# Fitting a helical minibinder to a GAF domain surface

The site on this GAF domain-containing protein from Sphingomonas poses a mixed chemical problem. A binder must cover exposed aromatic and aliphatic side chains while accommodating the charges and strand backbone beside them, which are costly to take out of water without a partner.

Target sequence: MAVAASGLIDSHRDPRLMALAKRTRVTLHAQWAGVTVISAESQHVIAASGGMLGIYRRSTSISSYVVNAPDAPFVVLDASKDERLAGSPFVYDGLIRFYAGVAFRDRDGHALGALCITDAEPRDSFSDEEIALLTAFAGEVVA

Starting binder, 78 residues: EPSTAVKAISKYINDVLTGVSQELSEGNVAEFLMFILRSDAKALERAYKKIEAELESEADKKELKQIIEDVKEVVRKE

Computed backbone of the complex, before any changes:
Amino acid sequence: MAVAASGLIDSHRDPRLMALAKRTRVTLHAQWAGVTVISAESQHVIAASGGMLGIYRRSTSISSYVVNAPDAPFVVLDASKDERLAGSPFVYDGLIRFYAGVAFRDRDGHALGALCITDAEPRDSFSDEEIALLTAFAGEVVA
Amino acid sequence: EPSTAVKAISKYINDVLTGVSQELSEGNVAEFLMFILRSDAKALERAYKKIEAELESEADKKELKQIIEDVKEVVRKE
Repeated sequence: MAVAASGLIDSHRDPRLMALAKRTRVTLHAQWAGVTVISAESQHVIAASGGMLGIYRRSTSISSYVVNAPDAPFVVLDASKDERLAGSPFVYDGLIRFYAGVAFRDRDGHALGALCITDAEPRDSFSDEEIALLTAFAGEVVA
Repeated sequence: EPSTAVKAISKYINDVLTGVSQELSEGNVAEFLMFILRSDAKALERAYKKIEAELESEADKKELKQIIEDVKEVVRKE
């Protein structure tokens, strides 16, 4: 459970990760993109484009679903219609309707967190090509 | 040292959105407010009313109003 990722958590506002978040956001036409590290009780948004970074309680984190099943992307076209996300204040307050996230891993293969994008508006689709782009970007987090 | 208004905004963000107590700079607060506004202007208005209700001083309420107007101006110019 404890992620051997203290170095990543300490990498707040790393310029490379900030640039990666911006490329992700712009390429996938999202309102927000973030690099999140998931620990036992917390989510740490360590780099982002389009807004907020910081520490969040894991129970409010959509990205925890990505880390809990890291072999598949987690895509929610409209979070307001997803019963799993009812407890997230971002969904409840109408701040996130679309979410897509892909796990990134340390060199030993452990899922450390997610590279994710969000919109306040739902999307009609998120294609295999868009998933492949997000996945490729997620591969750059630890590299 | 953050002002009383900035601390009240931080408390709202921490209590309502993040669920953790963390130290937020004035810049971090602005980024959160801009994220909220870009997502839904009505959400920013709801946040403003809740935060204002926690302030006792008219000077602090005025500062809060100024911060909100500054955030709106930044987003409008984008």

All structures and binding effects described here are computed, not measured.

In the starting model, binder Leu17, Phe32 and Phe35 cover a patch formed by target Trp32, Met52, Tyr56, Phe90 and Leu95. The end of the binder's first helix and the following loop run along the target strand from Ile55 to Arg57. Each step mutates the incumbent, the best design so far.

## 1. Threonine 18 to leucine

Changing threonine 18 to leucine is predicted to weaken binding. At the end of helix 1, Thr18 rests against target Tyr56 and makes a main-chain hydrogen bond with target Arg57. Leucine may disturb that alignment, but the variant cannot be placed reliably. Threonine stays.

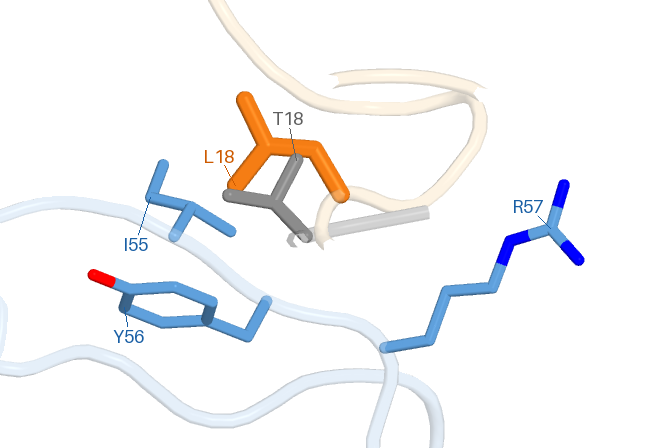
Threonine 18 to leucine, with the old side chain gray, the new one orange, and target Ile55, Tyr56 and Arg57 blue. In every panel, a dashed line is a polar contact in that particular model; the text follows the consensus of the predictions, so the two can differ.

## 2. Phenylalanine 32 to tyrosine

With phenylalanine 32 changed to tyrosine, the binder is predicted to perform worse than the incumbent. Phe32 projects from helix 2 onto target Met52 and Tyr56. The added hydroxyl may lack a partner there, though the variant's position is too uncertain to tell. The starting design stands.

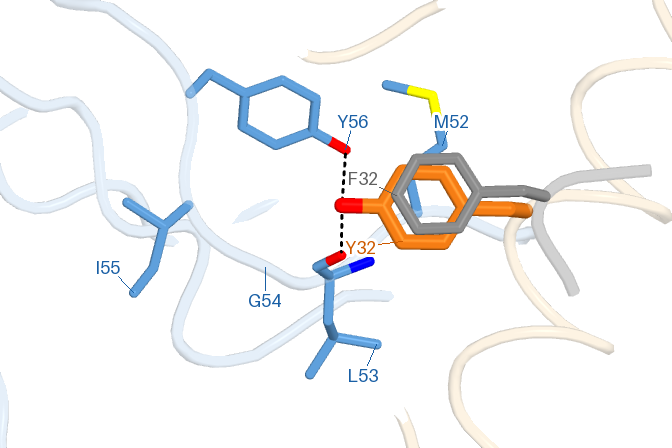
Phenylalanine 32 to tyrosine, beside target Met52 through Tyr56.

## 3. Leucine 17 to tyrosine

If leucine 17 is mutated to tyrosine, the predicted verdict is a large improvement. From helix 1, leucine contacts target Phe90 and Leu95. Tyrosine keeps that packing, extends it to target Pro89 and Asp93, and hydrogen-bonds to the aspartate. Elsewhere, binder Phe32 reaches target Phe90, and binder Arg46 forms a salt bridge with Asp93.

Tyrosine seems suited to this border, offering a ring to the hydrophobic patch and a hydroxyl to its charged rim. This variant becomes the incumbent.

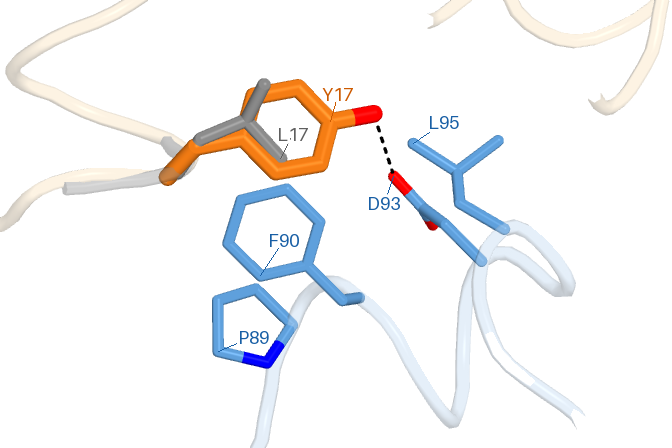
Leucine 17 to tyrosine, with target Pro89, Phe90, Asp93 and Leu95.

## 4. Glycine 19 to tyrosine

Modelled binding after changing glycine 19 to tyrosine trails far behind the incumbent's. The backbone of this loop glycine hydrogen-bonds to target Arg57. Tyrosine trades that bond for contact with target Gly54 and Tyr56, while binder Arg38 loses its bond to the backbone of target Gly50. The loop may need glycine's small size or conformational freedom, and Gly19 is retained.

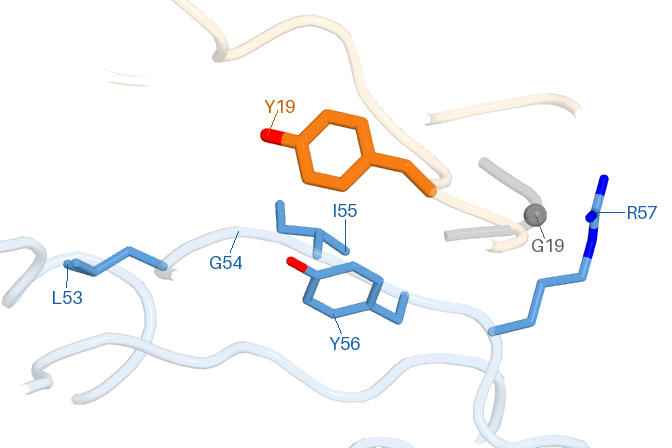
Glycine 19 to tyrosine, alongside target Leu53 through Arg57.

## 5. Isoleucine 13 to threonine and tyrosine 17 to phenylalanine

For isoleucine 13 to threonine with tyrosine 17 to phenylalanine, the prediction is greatly impaired binding. Binder Ile13, in helix 1, has no persistent target contact, and threonine only grazes target Met52. Phe17 preserves the ring's packing but cannot hydrogen-bond to target Asp93, which also loses its salt bridge with binder Arg46.

The missing hydroxyl is a plausible cause, but threonine could also destabilize the helix, and this step cannot separate the two. Neither mutation is kept.

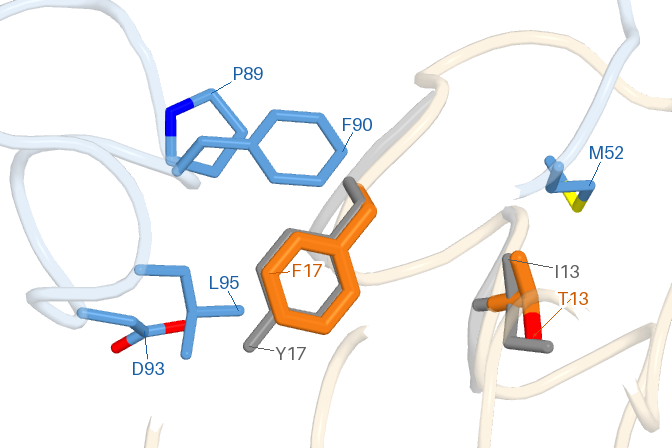
Isoleucine 13 to threonine and tyrosine 17 to phenylalanine, with target Met52, Pro89, Phe90, Asp93 and Leu95.

## 6. Isoleucine 36 to lysine

Changing isoleucine 36 to lysine is expected to make binding much weaker. Ile36, in helix 2, only brushes target Leu95, and the lysine variant has no dependable placement. So light a contact hardly explains the penalty, which may come from putting a charge beside the hydrophobic patch. Isoleucine remains.

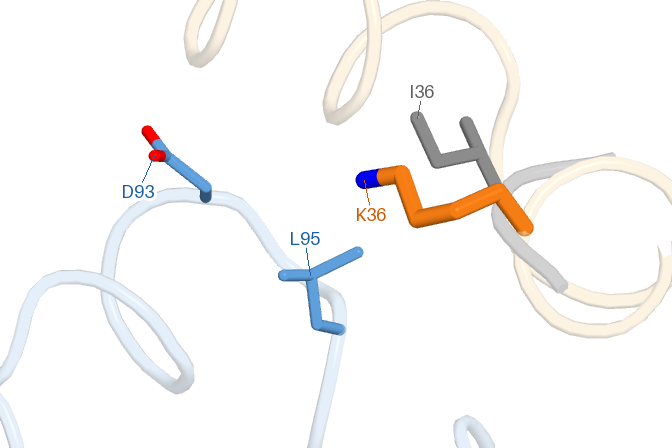
Isoleucine 36 to lysine, near target Asp93 and Leu95.

## 7. Valine 16 to histidine and aspartate 40 to tyrosine

The form combining valine 16 to histidine and aspartate 40 to tyrosine is predicted to perform better than the incumbent. In helix 1, Val16 skims target Pro89 and Asp93, whereas histidine skims only Pro89. In the loop after helix 2, Asp40 makes marginal contact with target Asp93 and Leu95, whereas tyrosine settles against target Gly94. Binder Ile36 now sits more firmly on Leu95, and binder Arg46 gains a hydrogen bond to the Asp93 backbone.

Removing a carboxylate near Asp93 may relieve repulsion, and glycine leaves room for a ring, but neither mutation can be credited alone. Both pass into the new incumbent.

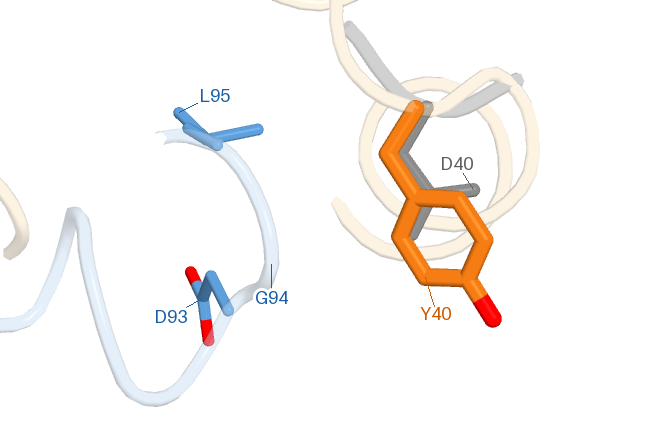
Aspartate 40 to tyrosine, with target Asp93, Gly94 and Leu95.

## 8. Asparagine 28 to glutamine

Predicted binding with asparagine 28 changed to glutamine falls short of the incumbent's. Asn28, in helix 2, scarcely reaches target Arg13. The longer glutamine contacts target Met52 and hydrogen-bonds to the backbone of target Leu53, while other binder residues gain contacts with target Met52 and Leu95.

However, target Asp93 loses its packing with binder Tyr17, along with its salt bridge and backbone bond to binder Arg46. Those losses apparently outweigh the gains, and Asn28 stays.

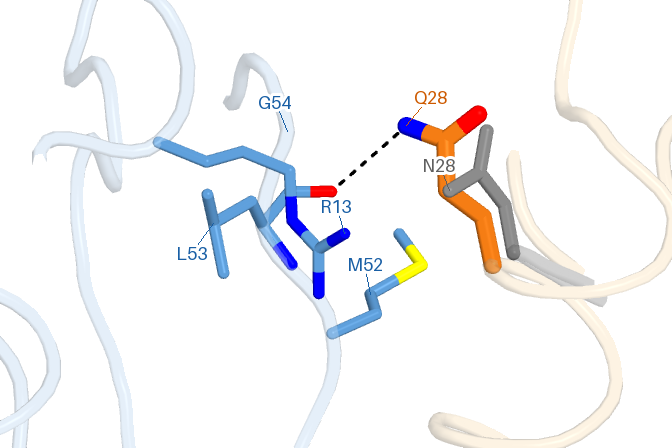
Asparagine 28 to glutamine, with target Arg13, Met52, Leu53 and Gly54.

## 9. Phenylalanine 35 to aspartate

If phenylalanine 35 is mutated to aspartate, the computed verdict is severe impairment. From helix 2, Phe35 nestles among target Trp32, Phe90 and Leu95, whereas aspartate contacts only target Met52. The binder shifts and finds new hydrogen bonds, but its Thr18 lets go of the target strand. A small carboxylate is presumably a poor substitute for a ring on this nonpolar surface. The incumbent holds.

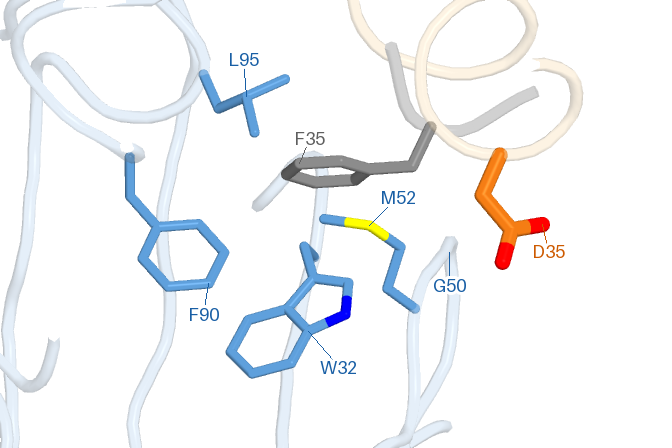
Phenylalanine 35 to aspartate, with target Trp32, Met52, Phe90 and Leu95.

## 10. Glycine 19 to glutamine and phenylalanine 35 to leucine

For glycine 19 to glutamine with phenylalanine 35 to leucine, the model gives greatly impaired binding. In the incumbent, Gly19 now only grazes target Arg57, while Phe35 covers the hydrophobic patch. No trustworthy arrangement emerges for the variant. A restricted loop, poorer coverage by leucine, or both could be responsible, and neither mutation is carried forward.

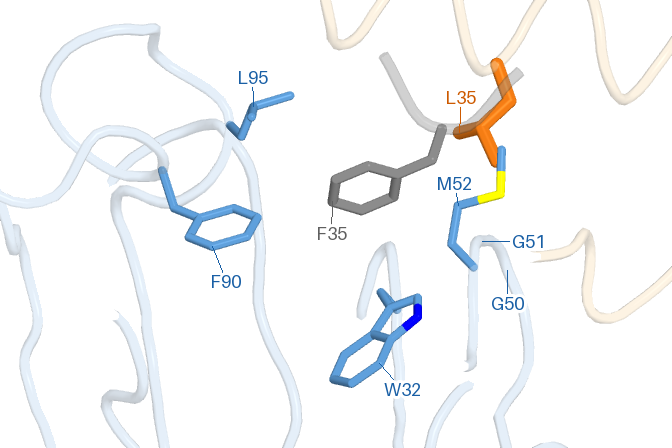
Phenylalanine 35 to leucine, with target Trp32, Met52, Phe90 and Leu95.

## 11. Glycine 19 to tryptophan

Changing glycine 19 to tryptophan is expected to make binding much weaker. What replaces glycine's light contact with target Arg57 is unclear, since the variant cannot be positioned with confidence. Taken with step 4, the result suggests that this loop tolerates bulk poorly. Glycine stays.

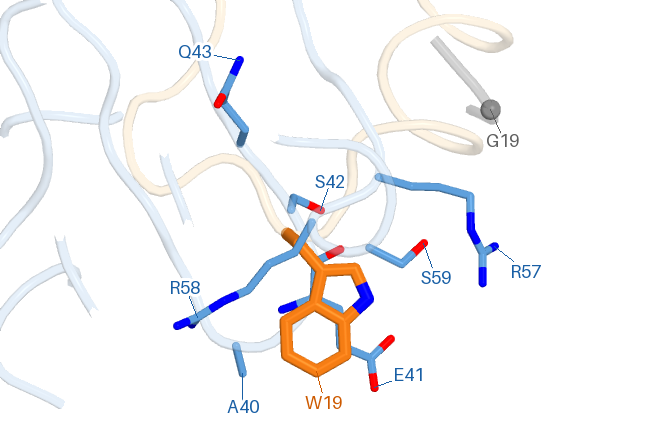
Glycine 19 to tryptophan, overlaid on the incumbent's pose near target Ala40 through Gln43 and Arg57 through Ser59.

## 12. Phenylalanine 32 to glutamine

With phenylalanine 32 changed to glutamine, the binder is predicted to perform far worse than the incumbent. The ring spans target Met52, Tyr56 and Phe90. A flexible polar amide probably cannot replace that surface, although the variant's contacts are uncertain. Phe32 is retained.

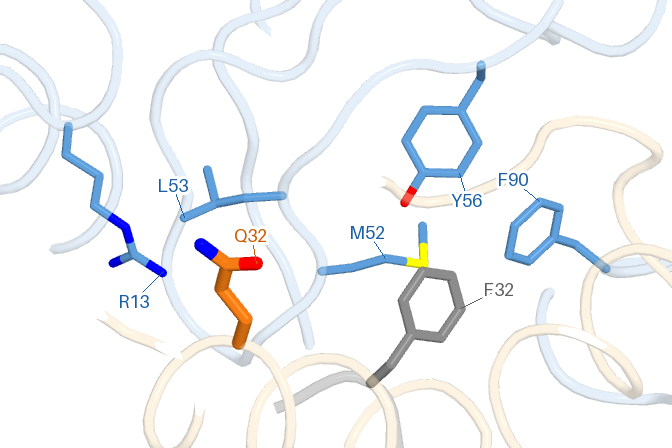
Phenylalanine 32 to glutamine, overlaid on the incumbent's pose with target Met52, Tyr56 and Phe90.

## 13. Serine 39 to phenylalanine

If serine 39 is mutated to phenylalanine, the predicted verdict is a large loss of binding. Ser39, at the end of helix 2, already lies against target Leu95. The variant yields no reliable complex, so crowding is only an inference, but there may be no room for a ring. Serine stays.

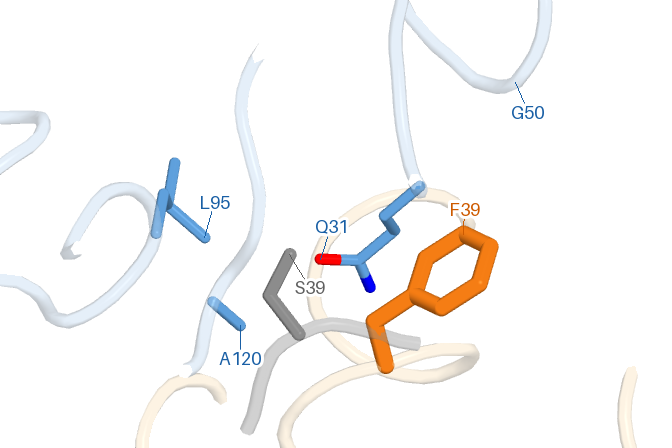
Serine 39 to phenylalanine, with target Gln31, Gly50, Leu95 and Ala120.

## 14. Threonine 18 to glutamine and glutamine 22 to threonine

Computed binding for threonine 18 to glutamine with glutamine 22 to threonine lags far behind the incumbent's. In the loop, Thr22 still contacts target Ile55 but loses glutamine's hydrogen bond to its backbone. Gln18 picks up such a bond and preserves the contacts with target Tyr56 and Arg57. This near-even exchange does not explain the large decline. Both mutations are dropped.

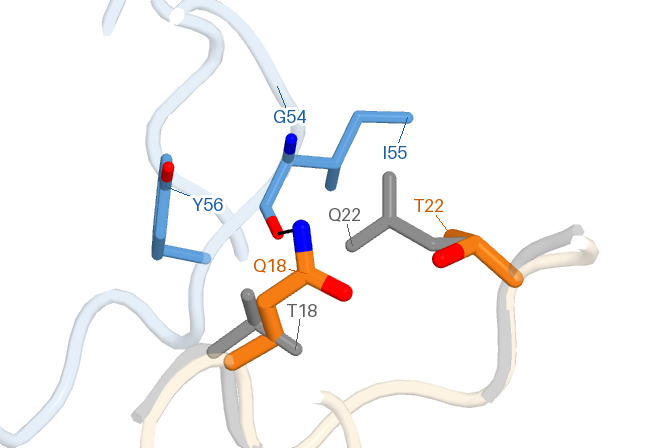
Threonine 18 to glutamine and glutamine 22 to threonine, beside target Gly54, Ile55 and Tyr56.

## 15. Valine 20 to isoleucine

The prediction for valine 20 to isoleucine is impaired binding. Either residue lies across target Ile55, Tyr56 and Arg57 from the binder's loop, so the contacts offer no explanation. Perhaps the fit is too snug for an extra carbon. Valine remains.

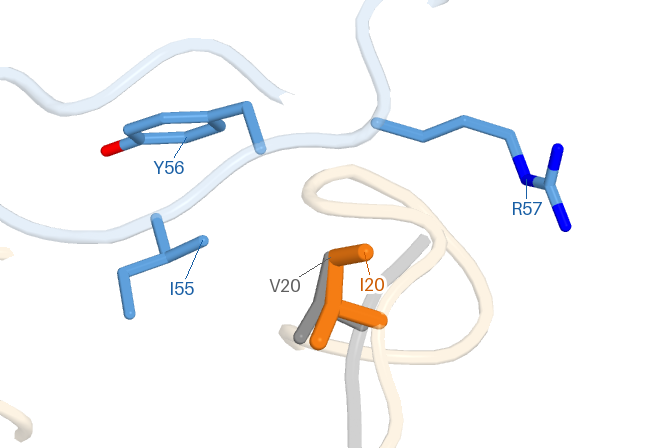
Valine 20 to isoleucine, against target Ile55, Tyr56 and Arg57.

## 16. Phenylalanine 32 to tyrosine

In the present incumbent, changing phenylalanine 32 to tyrosine is predicted to weaken binding sharply. As in step 2, the variant's placement is unresolved. Phe32 now contacts target Phe90 as well as Met52 and Tyr56, and a more enclosed setting might make a hydroxyl harder to accommodate. The mutation is not kept.

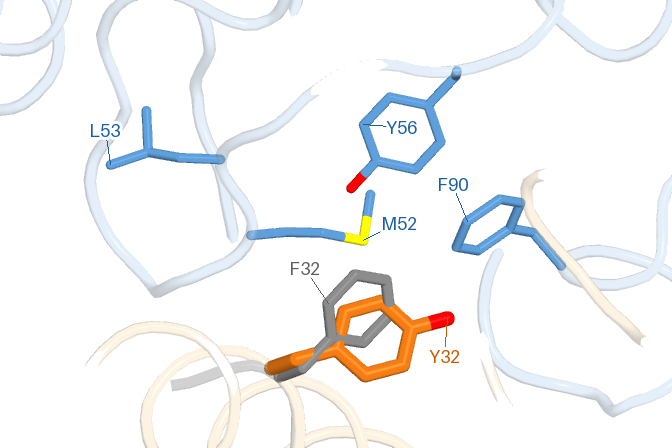
Phenylalanine 32 to tyrosine, overlaid on the incumbent's pose with target Met52, Leu53, Tyr56 and Phe90.

## 17. Valine 20 to alanine and phenylalanine 32 to tyrosine

The form pairing valine 20 to alanine with phenylalanine 32 to tyrosine is predicted to perform far worse than the incumbent. The binder sits differently, and neither position keeps a lasting contact, whether with the target strand or the hydrophobic patch. Tyrosine alone is already very damaging in step 16, so alanine's share is unknown. The incumbent stands.

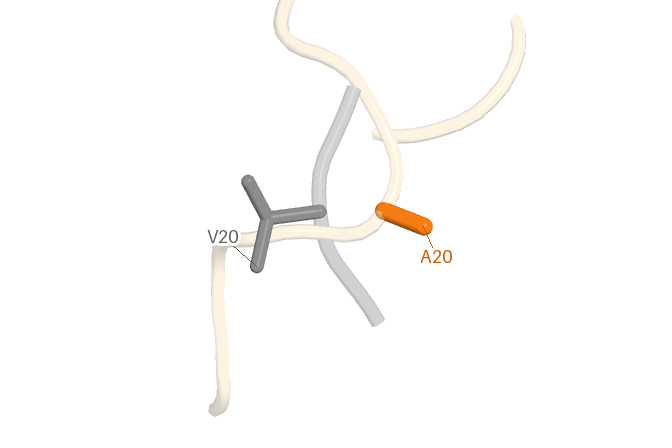
Valine 20 to alanine, with the old binder laid onto the new pose and no target residue near enough to draw.

## 18. Arginine 38 to threonine

If arginine 38 is mutated to threonine, the modelled verdict is severe impairment. Arg38 reaches from helix 2 to hydrogen-bond with the backbone of target Gly50. With threonine, the binder adopts another pose in which this residue merely brushes target Met52. The long hydrogen-bond donor may help orient the helix, and arginine stays.

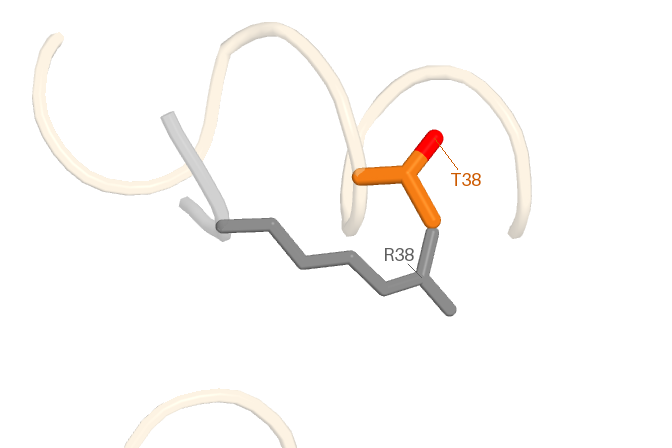
Arginine 38 to threonine, with the old binder superposed on the new pose and no target residue within drawing range.

## The best design and what the target favors

The best design comes from step 7 and carries valine 16 to histidine, leucine 17 to tyrosine and aspartate 40 to tyrosine. It is predicted to bind far better than the start, with a confidently modelled interface.

Final sequence: EPSTAVKAISKYINDHYTGVSQELSEGNVAEFLMFILRSYAKALERAYKKIEAELESEADKKELKQIIEDVKEVVRKE

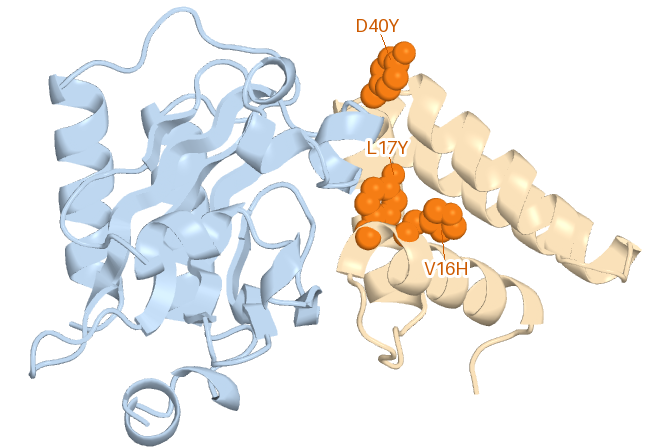
The final complex, with the target pale blue, the binder pale orange and side chains that differ from the start as orange spheres.

The predictions favor a nonpolar aromatic center, with binder Phe32 and Phe35 covering target Trp32, Met52, Tyr56, Phe90 and Leu95. Beside it, they prefer hydrophobic Ile36 and small Ser39 on the binder. At the rim, they favor engaging target Asp93 through binder Tyr17 and through Arg46 on helix 3. The binder's His16 and Tyr40 are supported only as a pair.

Along the target strand, the preferred binder keeps Thr18, Gly19, Val20 and Gln22, combining compact packing with hydrogen bonds to the backbone, while its long Arg38 reaches target Gly50.

On the binder, the predictions argue against polar groups at 32, aspartate at 35, lysine at 36, bulky rings at 19 or 39, and lengthening the side chain at 20 or 28. They also suggest that extra contacts are a poor bargain when they loosen the hold on target Asp93.